Substitutions in an antibody Fv directed at a cyanobacterial acyl carrier protein

The target is acyl carrier protein from Cyanophyceae.

Target sequence: MSEQAKINETVQDIVLDCIQEVTTQGWGRIQIEQGAAANILAGGGYIDSLGLTSLLIAIEQDIEAELGFTMNLTSTITEITPSSTNPLATVGSLTDYIVDCIHNATVCGGV

Starting Fv, with heavy (H:) and light (L:) chains each numbered sequentially: VH: EVQLVESGPSLVKPSQTLSLTCSVTGDSITRGRWNWIRKFPGNKLEFMGYIKRAGITAYKPSLKSRISITRDTSKNQYFLQLNSVTAEDTATYYCARLYIPSSDSERGKAYWGQGTSVTVSS VL: DIQMTQTTSSLSASLGDGITISCRASQDINNYLNWYQQKPDGTVKLLIYYASNLASGVPSRFSGSGSGTDYSLTISNLEQEDIATYFCQQDYSSPYTFGGGTKLEIK

All structures and effects on binding described here are predicted by computation, and none has been measured.

(1) The first design changes H:Arg107 to Lys and is, by the model, about as likely to bind as the starting Fv, which remains the reference for comparison. In CDR-H3, the arginine only grazes target Glu33, whereas lysine hydrogen-bonds to its backbone, and H:Arg53 gains packing against target Glu66. The positive charge is conserved, and the added contacts bring no evident benefit.

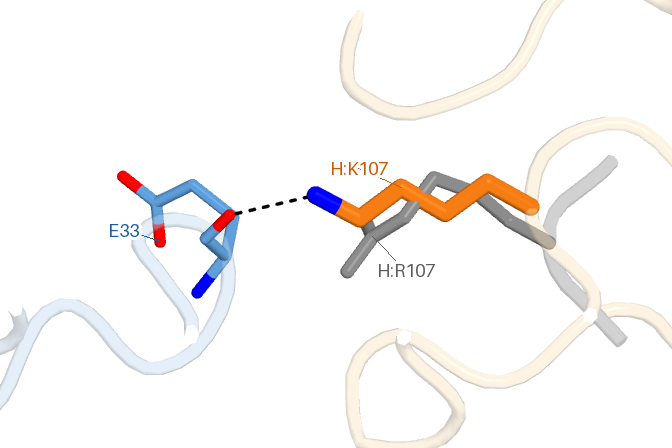
H:Arg107 to Lys beside target Glu33, with the old side chain in gray, the new one in orange and the target in blue. In every panel, a dashed line is a polar contact in that particular model; the text follows the consensus of the predictions, so the two can differ.

(2) Changing H:Arg31 to Thr makes predicted binding far less likely, and the substitution is dropped. This CDR-H1 arginine lies just within reach of target Glu66, and with threonine the Fv cannot be placed reliably. So faint a contact hardly explains the loss, although arginine may supply longer-range attraction to this acidic target.

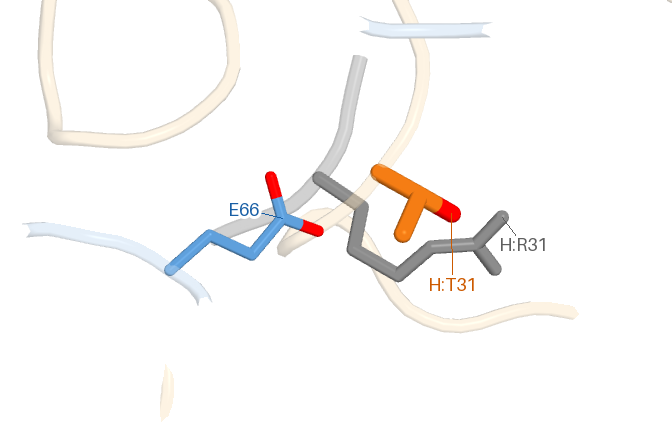
H:Arg31 to Thr, shown with target Glu66.

(3) With L:Ser94 changed to Asn, the model finds the design less likely to bind, so serine stays. This CDR-L3 residue has no persistent target contact in the reference, and the variant yields no dependable complex. Asparagine is larger and has different backbone preferences, but the contacts leave the result unexplained.

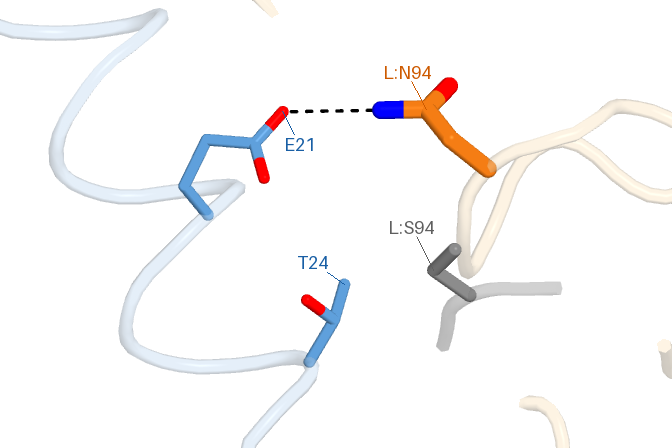
L:Ser94 to Asn, with target Glu21 and Thr24.

(4) The substitution of H:Thr30 to Tyr lowers the modelled likelihood of binding and is not kept. The threonine, in CDR-H1, makes only glancing contact with target Glu66, and the position of the tyrosine variant is uncertain. A bulky ring may be hard to accommodate at this edge of the interface.

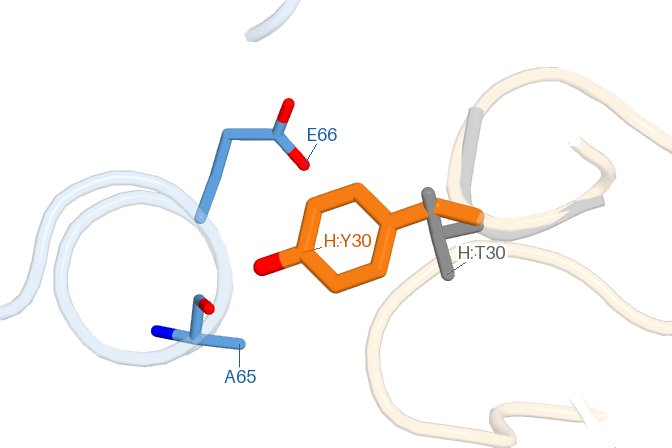
H:Thr30 to Tyr, superimposed on the reference pose, with target Ala65 and Glu66.

(5) Changing H:Asp104 to Thr in CDR-H3 leaves the predicted chance of binding essentially unchanged, and the reference stands. Aspartate hydrogen-bonds to target Gln12, while threonine rests against that residue and bonds to target Asp13. H:Ala54 and H:Arg107 gain contacts with target Ala65 and Glu33, respectively, but target Glu21 loses its salt bridge to H:Arg33 and its hydrogen bond to H:Tyr50. The gains and losses appear to cancel.

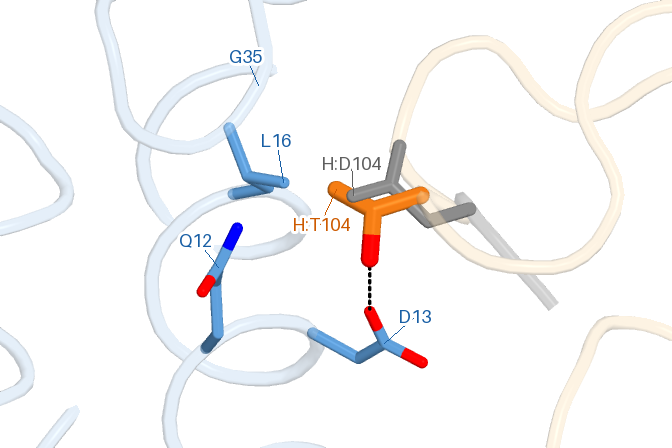
H:Asp104 to Thr among target Gln12, Asp13, Leu16 and Gly35.

(6) The design carrying L:Tyr32 to Phe is far less likely to bind, by the model, and is set aside. In CDR-L1, the tyrosine lies against target Ile32 and hydrogen-bonds to target Glu33. Phenylalanine keeps the ring but lacks the hydroxyl, which suggests that this polar group matters in the starting interface. The variant has no well-defined binding mode in which to check this.

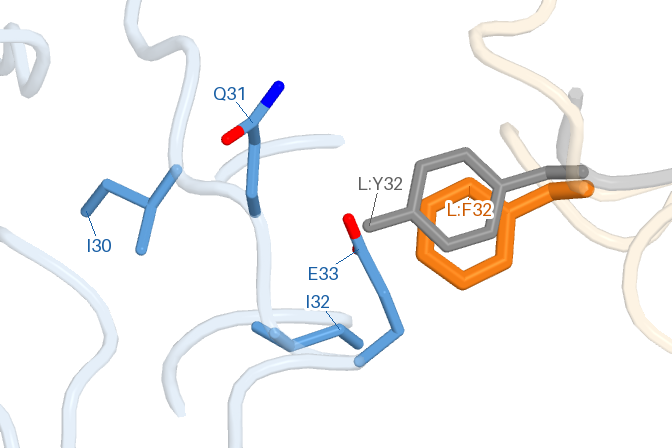
L:Tyr32 to Phe, overlaid on the reference pose, with target Ile30, Gln31, Ile32 and Glu33.

(7) When H:Arg33 is changed to Asn, binding is predicted to be less likely, and the reference is retained. This CDR-H1 arginine forms salt bridges with target Asp17 and Glu21 and a hydrogen bond with target Gln20, all on one face of a helix. The asparagine design gives no trustworthy complex, and its short side chain plausibly covers too little of that face.

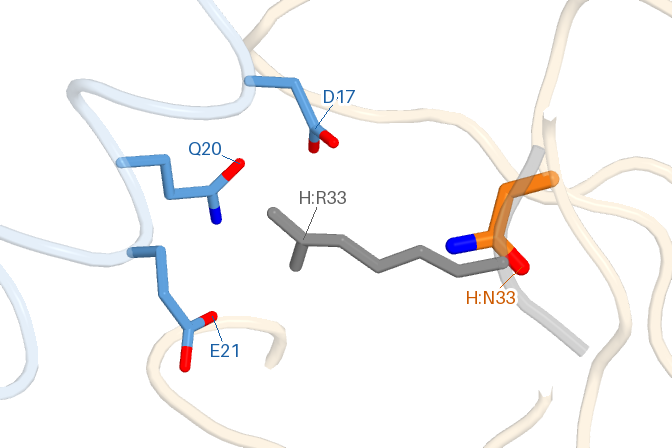
H:Arg33 to Asn, with target Asp17, Gln20 and Glu21.

(8) Changing H:Lys52 to Arg in CDR-H2 makes the design more likely to bind, by the model, and it becomes the reference. Lysine pairs only with target Asp17, whereas arginine forms salt bridges with target Asp17, Glu21 and Asp62. Its broad guanidinium group can engage several carboxylates at once, which probably accounts for the gain. Other contacts shift: H:Arg53 gives up its bridge to target Asp62, H:Arg33 trades its hydrogen bond with target Gln20 for one to the backbone of target Asp17, and H:Ser103 comes to rest against target Glu9.

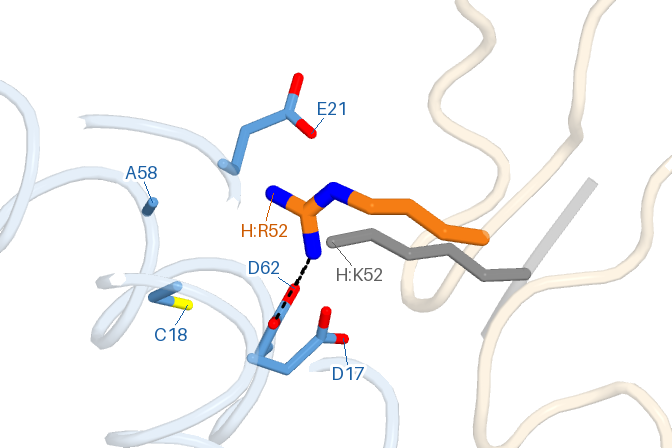
H:Lys52 to Arg, with target Asp17, Cys18, Glu21, Ala58 and Asp62.

(9) The next design combines H:Tyr50 to Thr with H:Ile100 to Val and is computed to be far less likely to bind, so neither is kept. In the reference, H:Tyr50 in CDR-H2 hydrogen-bonds to target Glu21, and H:Ile100 in CDR-H3 lies against target Gln20. Both replacements are shorter and may fall short of these partners, but the variant cannot be positioned with confidence and the two effects are inseparable.

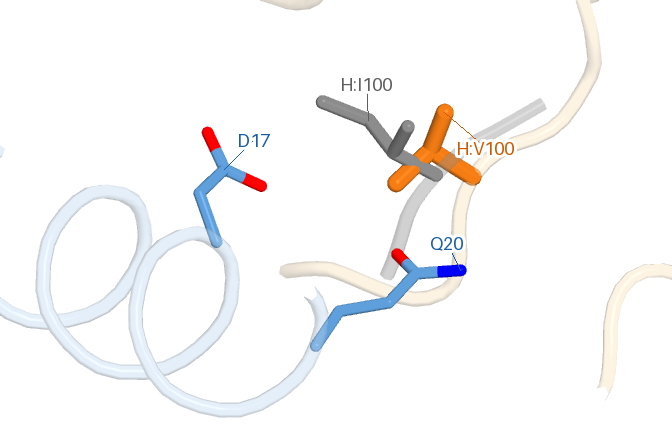
H:Ile100 to Val, with target Asp17 and Gln20.

(10) Together, H:Asp104 to Val and L:Ser94 to Thr make binding less likely in the model, and both are discarded. H:Asp104 is in marginal contact with target Glu9, while valine brushes target Gln12, Asp13 and Leu16. L:Ser94 by now shares a main-chain hydrogen bond with target Thr24, which threonine does not maintain. H:Ser102 gains packing against target Leu16, but H:Ser103 loses its bonds to target Glu9 and Asp13. The lost hydrogen bonds may explain the decline, though either substitution could be responsible.

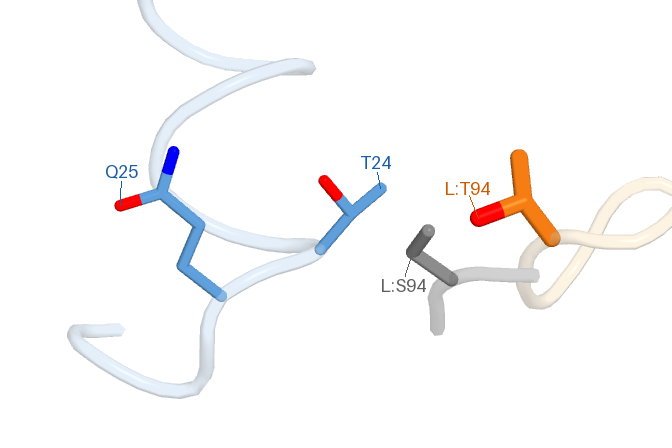
L:Ser94 to Thr, with target Thr24 and Gln25.

(11) The change of L:Tyr92 to Phe leaves the design about equally likely to bind, by the model, and tyrosine is retained. This CDR-L3 tyrosine lies against target Arg29, whereas phenylalanine only skims target Thr23, Thr24 and Arg29. H:Arg107 also loses a hydrogen bond to the backbone of target Glu33. Neither that bond nor the tyrosine hydroxyl seems essential.

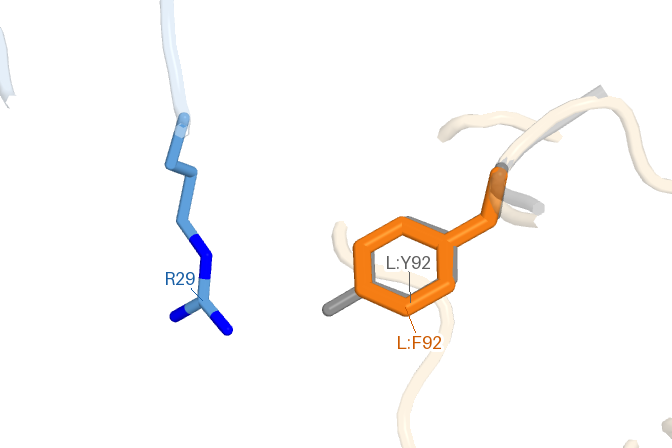
L:Tyr92 to Phe beside target Arg29.

(12) Pairing H:Arg33 to Tyr with H:Arg52 to Lys gives a design predicted to be far less likely to bind, and the reference is unchanged. Both arginines form salt bridges with target Asp17 and Glu21, and H:Arg52 also reaches target Asp62. No reliable complex emerges without them. Undoing the favorable substitution of design 8 probably contributes, so the effect of tyrosine alone remains unknown.

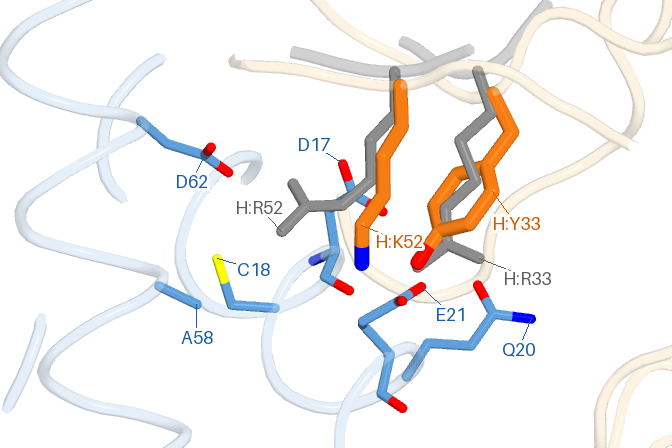
H:Arg33 to Tyr and H:Arg52 to Lys, superimposed on the reference pose, with target Asp17, Gln20, Glu21 and Asp62 among the residues drawn.

(13) With H:Arg31 changed to Asn, modelled binding is less likely, and arginine stays. In the current reference it packs against target Glu66, which asparagine scarcely reaches. H:Ser103 and H:Ser105 also lose hydrogen bonds to target Glu9, and the negative H:Asp104 comes close to that same acid. Taken with design 2, this suggests that a long, positive side chain suits the position better than a short, neutral one.

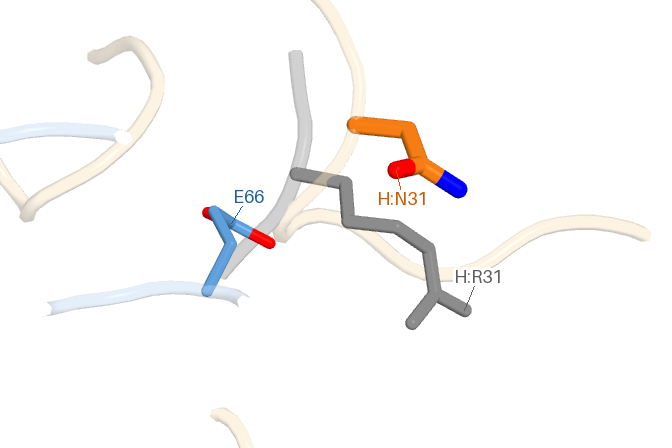
H:Arg31 to Asn, with target Glu66.

(14) A design with H:Arg33 to Ala and H:Pro101 to Ile is far less likely to bind, according to the model, and is not carried forward. Alanine cannot reproduce the arginine's salt bridges to target Asp17 and Glu21. The proline lies against target Gln20 and Ile32, and its rigid ring may also shape CDR-H3. Either loss could be costly, and the variant's placement is too uncertain to say more.

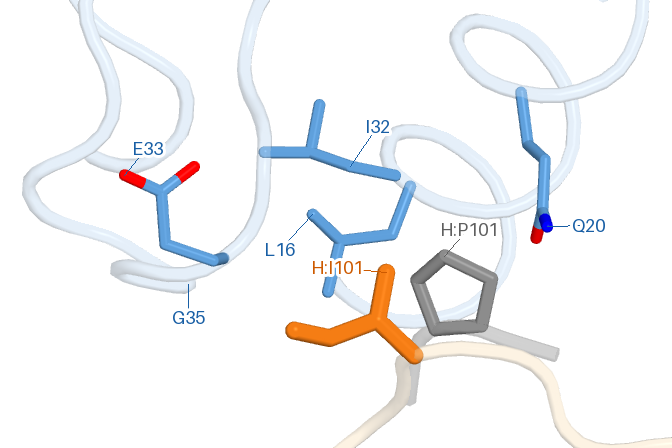
H:Pro101 to Ile, with target Leu16, Gln20, Ile32, Glu33 and Gly35.

(15) Changing H:Arg33 to Phe makes the design more likely to bind, by the model, and it becomes the reference. The arginine's salt bridges to target Asp17 and Glu21 give way to a ring packed against target Asp17 and Gln20. L:Tyr96 and L:Tyr50 gain hydrogen bonds to target Gln20 and Gln31, respectively, and H:Pro101 gains packing against target Glu33. Losses include the bridge from H:Arg52 to target Asp17. A broad, flat side chain seems to matter more here than charge, perhaps because H:Arg52 already pairs with target Glu21.

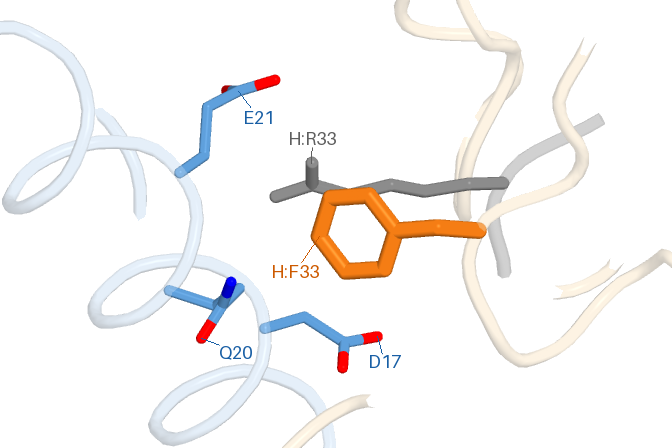
H:Arg33 to Phe, with target Asp17, Gln20 and Glu21.

(16) The substitution of H:Phe33 to Lys makes predicted binding far less likely, so phenylalanine is kept. In place of the ring's packing against target Asp17 and Gln20, lysine hydrogen-bonds to the latter and forms a salt bridge with target Glu21. H:Arg52 regains its bridge to target Asp17, while L:Tyr96 loses its bond to target Gln20. The added charge pairs apparently do not make up for the ring, possibly because a slender, charged side chain fills the space poorly and is costly to remove from water.

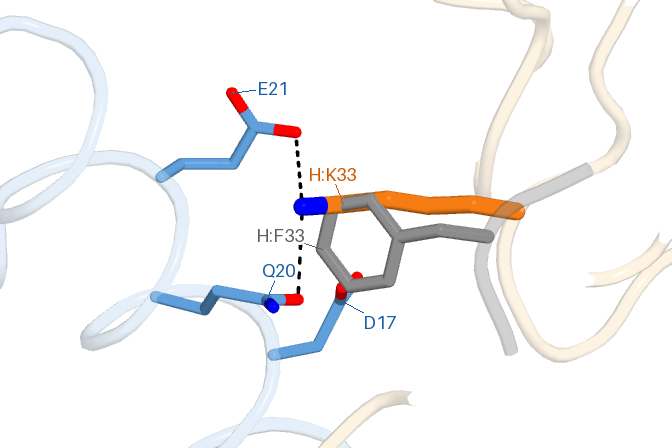
H:Phe33 to Lys, with target Asp17, Gln20 and Glu21.

(17) When L:Tyr32 to Trp is combined with L:Tyr50 to Asn, the model finds binding far less likely, and both tyrosines stay. L:Tyr32 now rests against target Arg29, while L:Tyr50, in CDR-L2, packs against and hydrogen-bonds to target Gln31. The variant has no dependable placement. Tryptophan may crowd this target loop and asparagine may fail to reach it, but their contributions cannot be told apart.

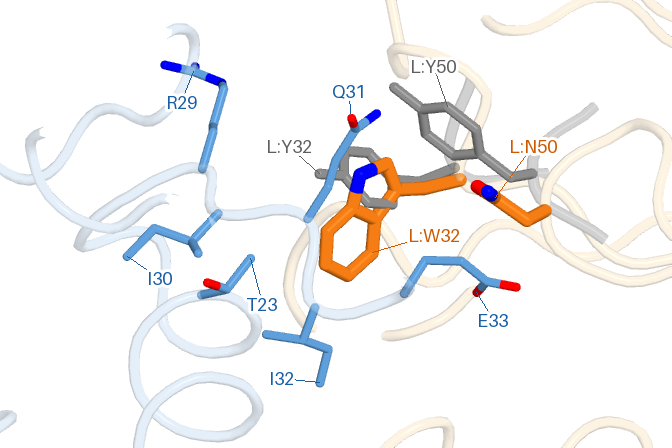
L:Tyr32 to Trp and L:Tyr50 to Asn, with target Thr23 and Arg29 through Glu33.

(18) The design that joins H:Ile56 to Lys with H:Ile100 to Ser is more likely to bind, by the model, and both substitutions enter the reference. In CDR-H2, H:Ile56 only grazes target Glu21 and Asp62, whereas lysine forms a salt bridge with target Asp62 and both packs against and hydrogen-bonds to target Gln61. In CDR-H3, serine replaces packing against target Gln20 with a hydrogen bond, as L:Tyr96 loses its own bond to that residue. Nearby, H:Ser102 gains contacts with target Leu16 and Asp17. Both substitutions bring polar groups to a polar surface, a plausible source of the gain, but neither is tested alone.

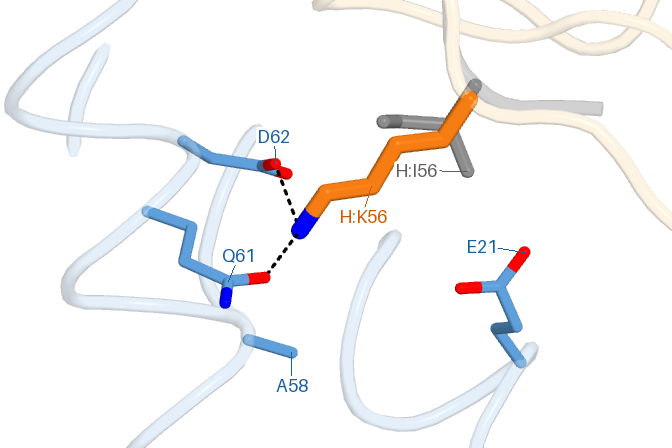
H:Ile56 to Lys, with target Glu21, Ala58, Gln61 and Asp62.

Design 18 is the best overall and is predicted to be far more likely to bind than the starting Fv, with a confidently modelled interface. It carries H:Arg33 to Phe, H:Lys52 to Arg, H:Ile56 to Lys and H:Ile100 to Ser.

Final sequence: VH: EVQLVESGPSLVKPSQTLSLTCSVTGDSITRGFWNWIRKFPGNKLEFMGYIRRAGKTAYKPSLKSRISITRDTSKNQYFLQLNSVTAEDTATYYCARLYSPSSDSERGKAYWGQGTSVTVSS VL: DIQMTQTTSSLSASLGDGITISCRASQDINNYLNWYQQKPDGTVKLLIYYASNLASGVPSRFSGSGSGTDYSLTISNLEQEDIATYFCQQDYSSPYTFGGGTKLEIK

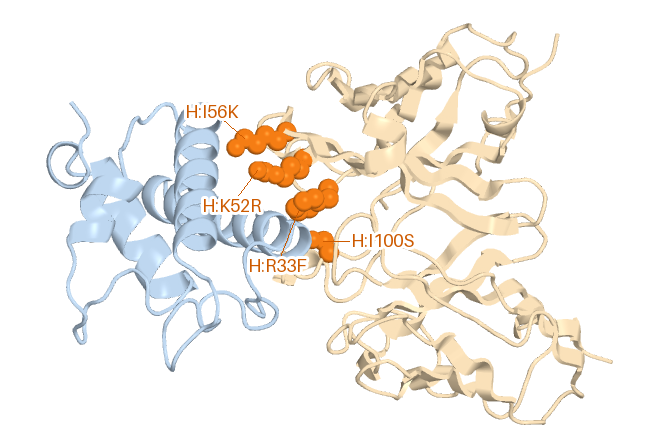
The whole final complex, with the target in pale blue, the Fv in pale orange and the side chains that differ from the start as orange spheres.

Against this target, the predictions favor long, positive side chains in CDR-H2, facing the acidic helices. H:Arg52 pairs with target Glu21 and Asp62, H:Arg53 with target Asp17 and Glu66, and H:Lys56 with target Asp62, while H:Tyr50 hydrogen-bonds to target Glu21. Alongside these charges, they favor the aromatic ring of H:Phe33 over target Asp17 and Gln20. In CDR-H3, the small polar H:Ser100 and H:Ser102 hydrogen-bond to target Gln20, on either side of H:Pro101, which packs against target Gln20, Ile32 and Glu33. In the light chain, they favor keeping L:Tyr32 and L:Tyr50 by the target loop from Arg29 to Glu33, and the small L:Ser94, which joins L:Tyr96 against target Thr24.

The changes of H:Arg107 to Lys, H:Asp104 to Thr and L:Tyr92 to Phe make little computed difference. The predictions argue against short, neutral replacements for H:Arg31, tyrosine in place of H:Thr30, removal of the hydroxyl from L:Tyr32, and asparagine or lysine in place of H:Phe33. Although the target is acidic, they favor positive charge only at particular positions, and a ring that packs well can be preferable to another salt bridge.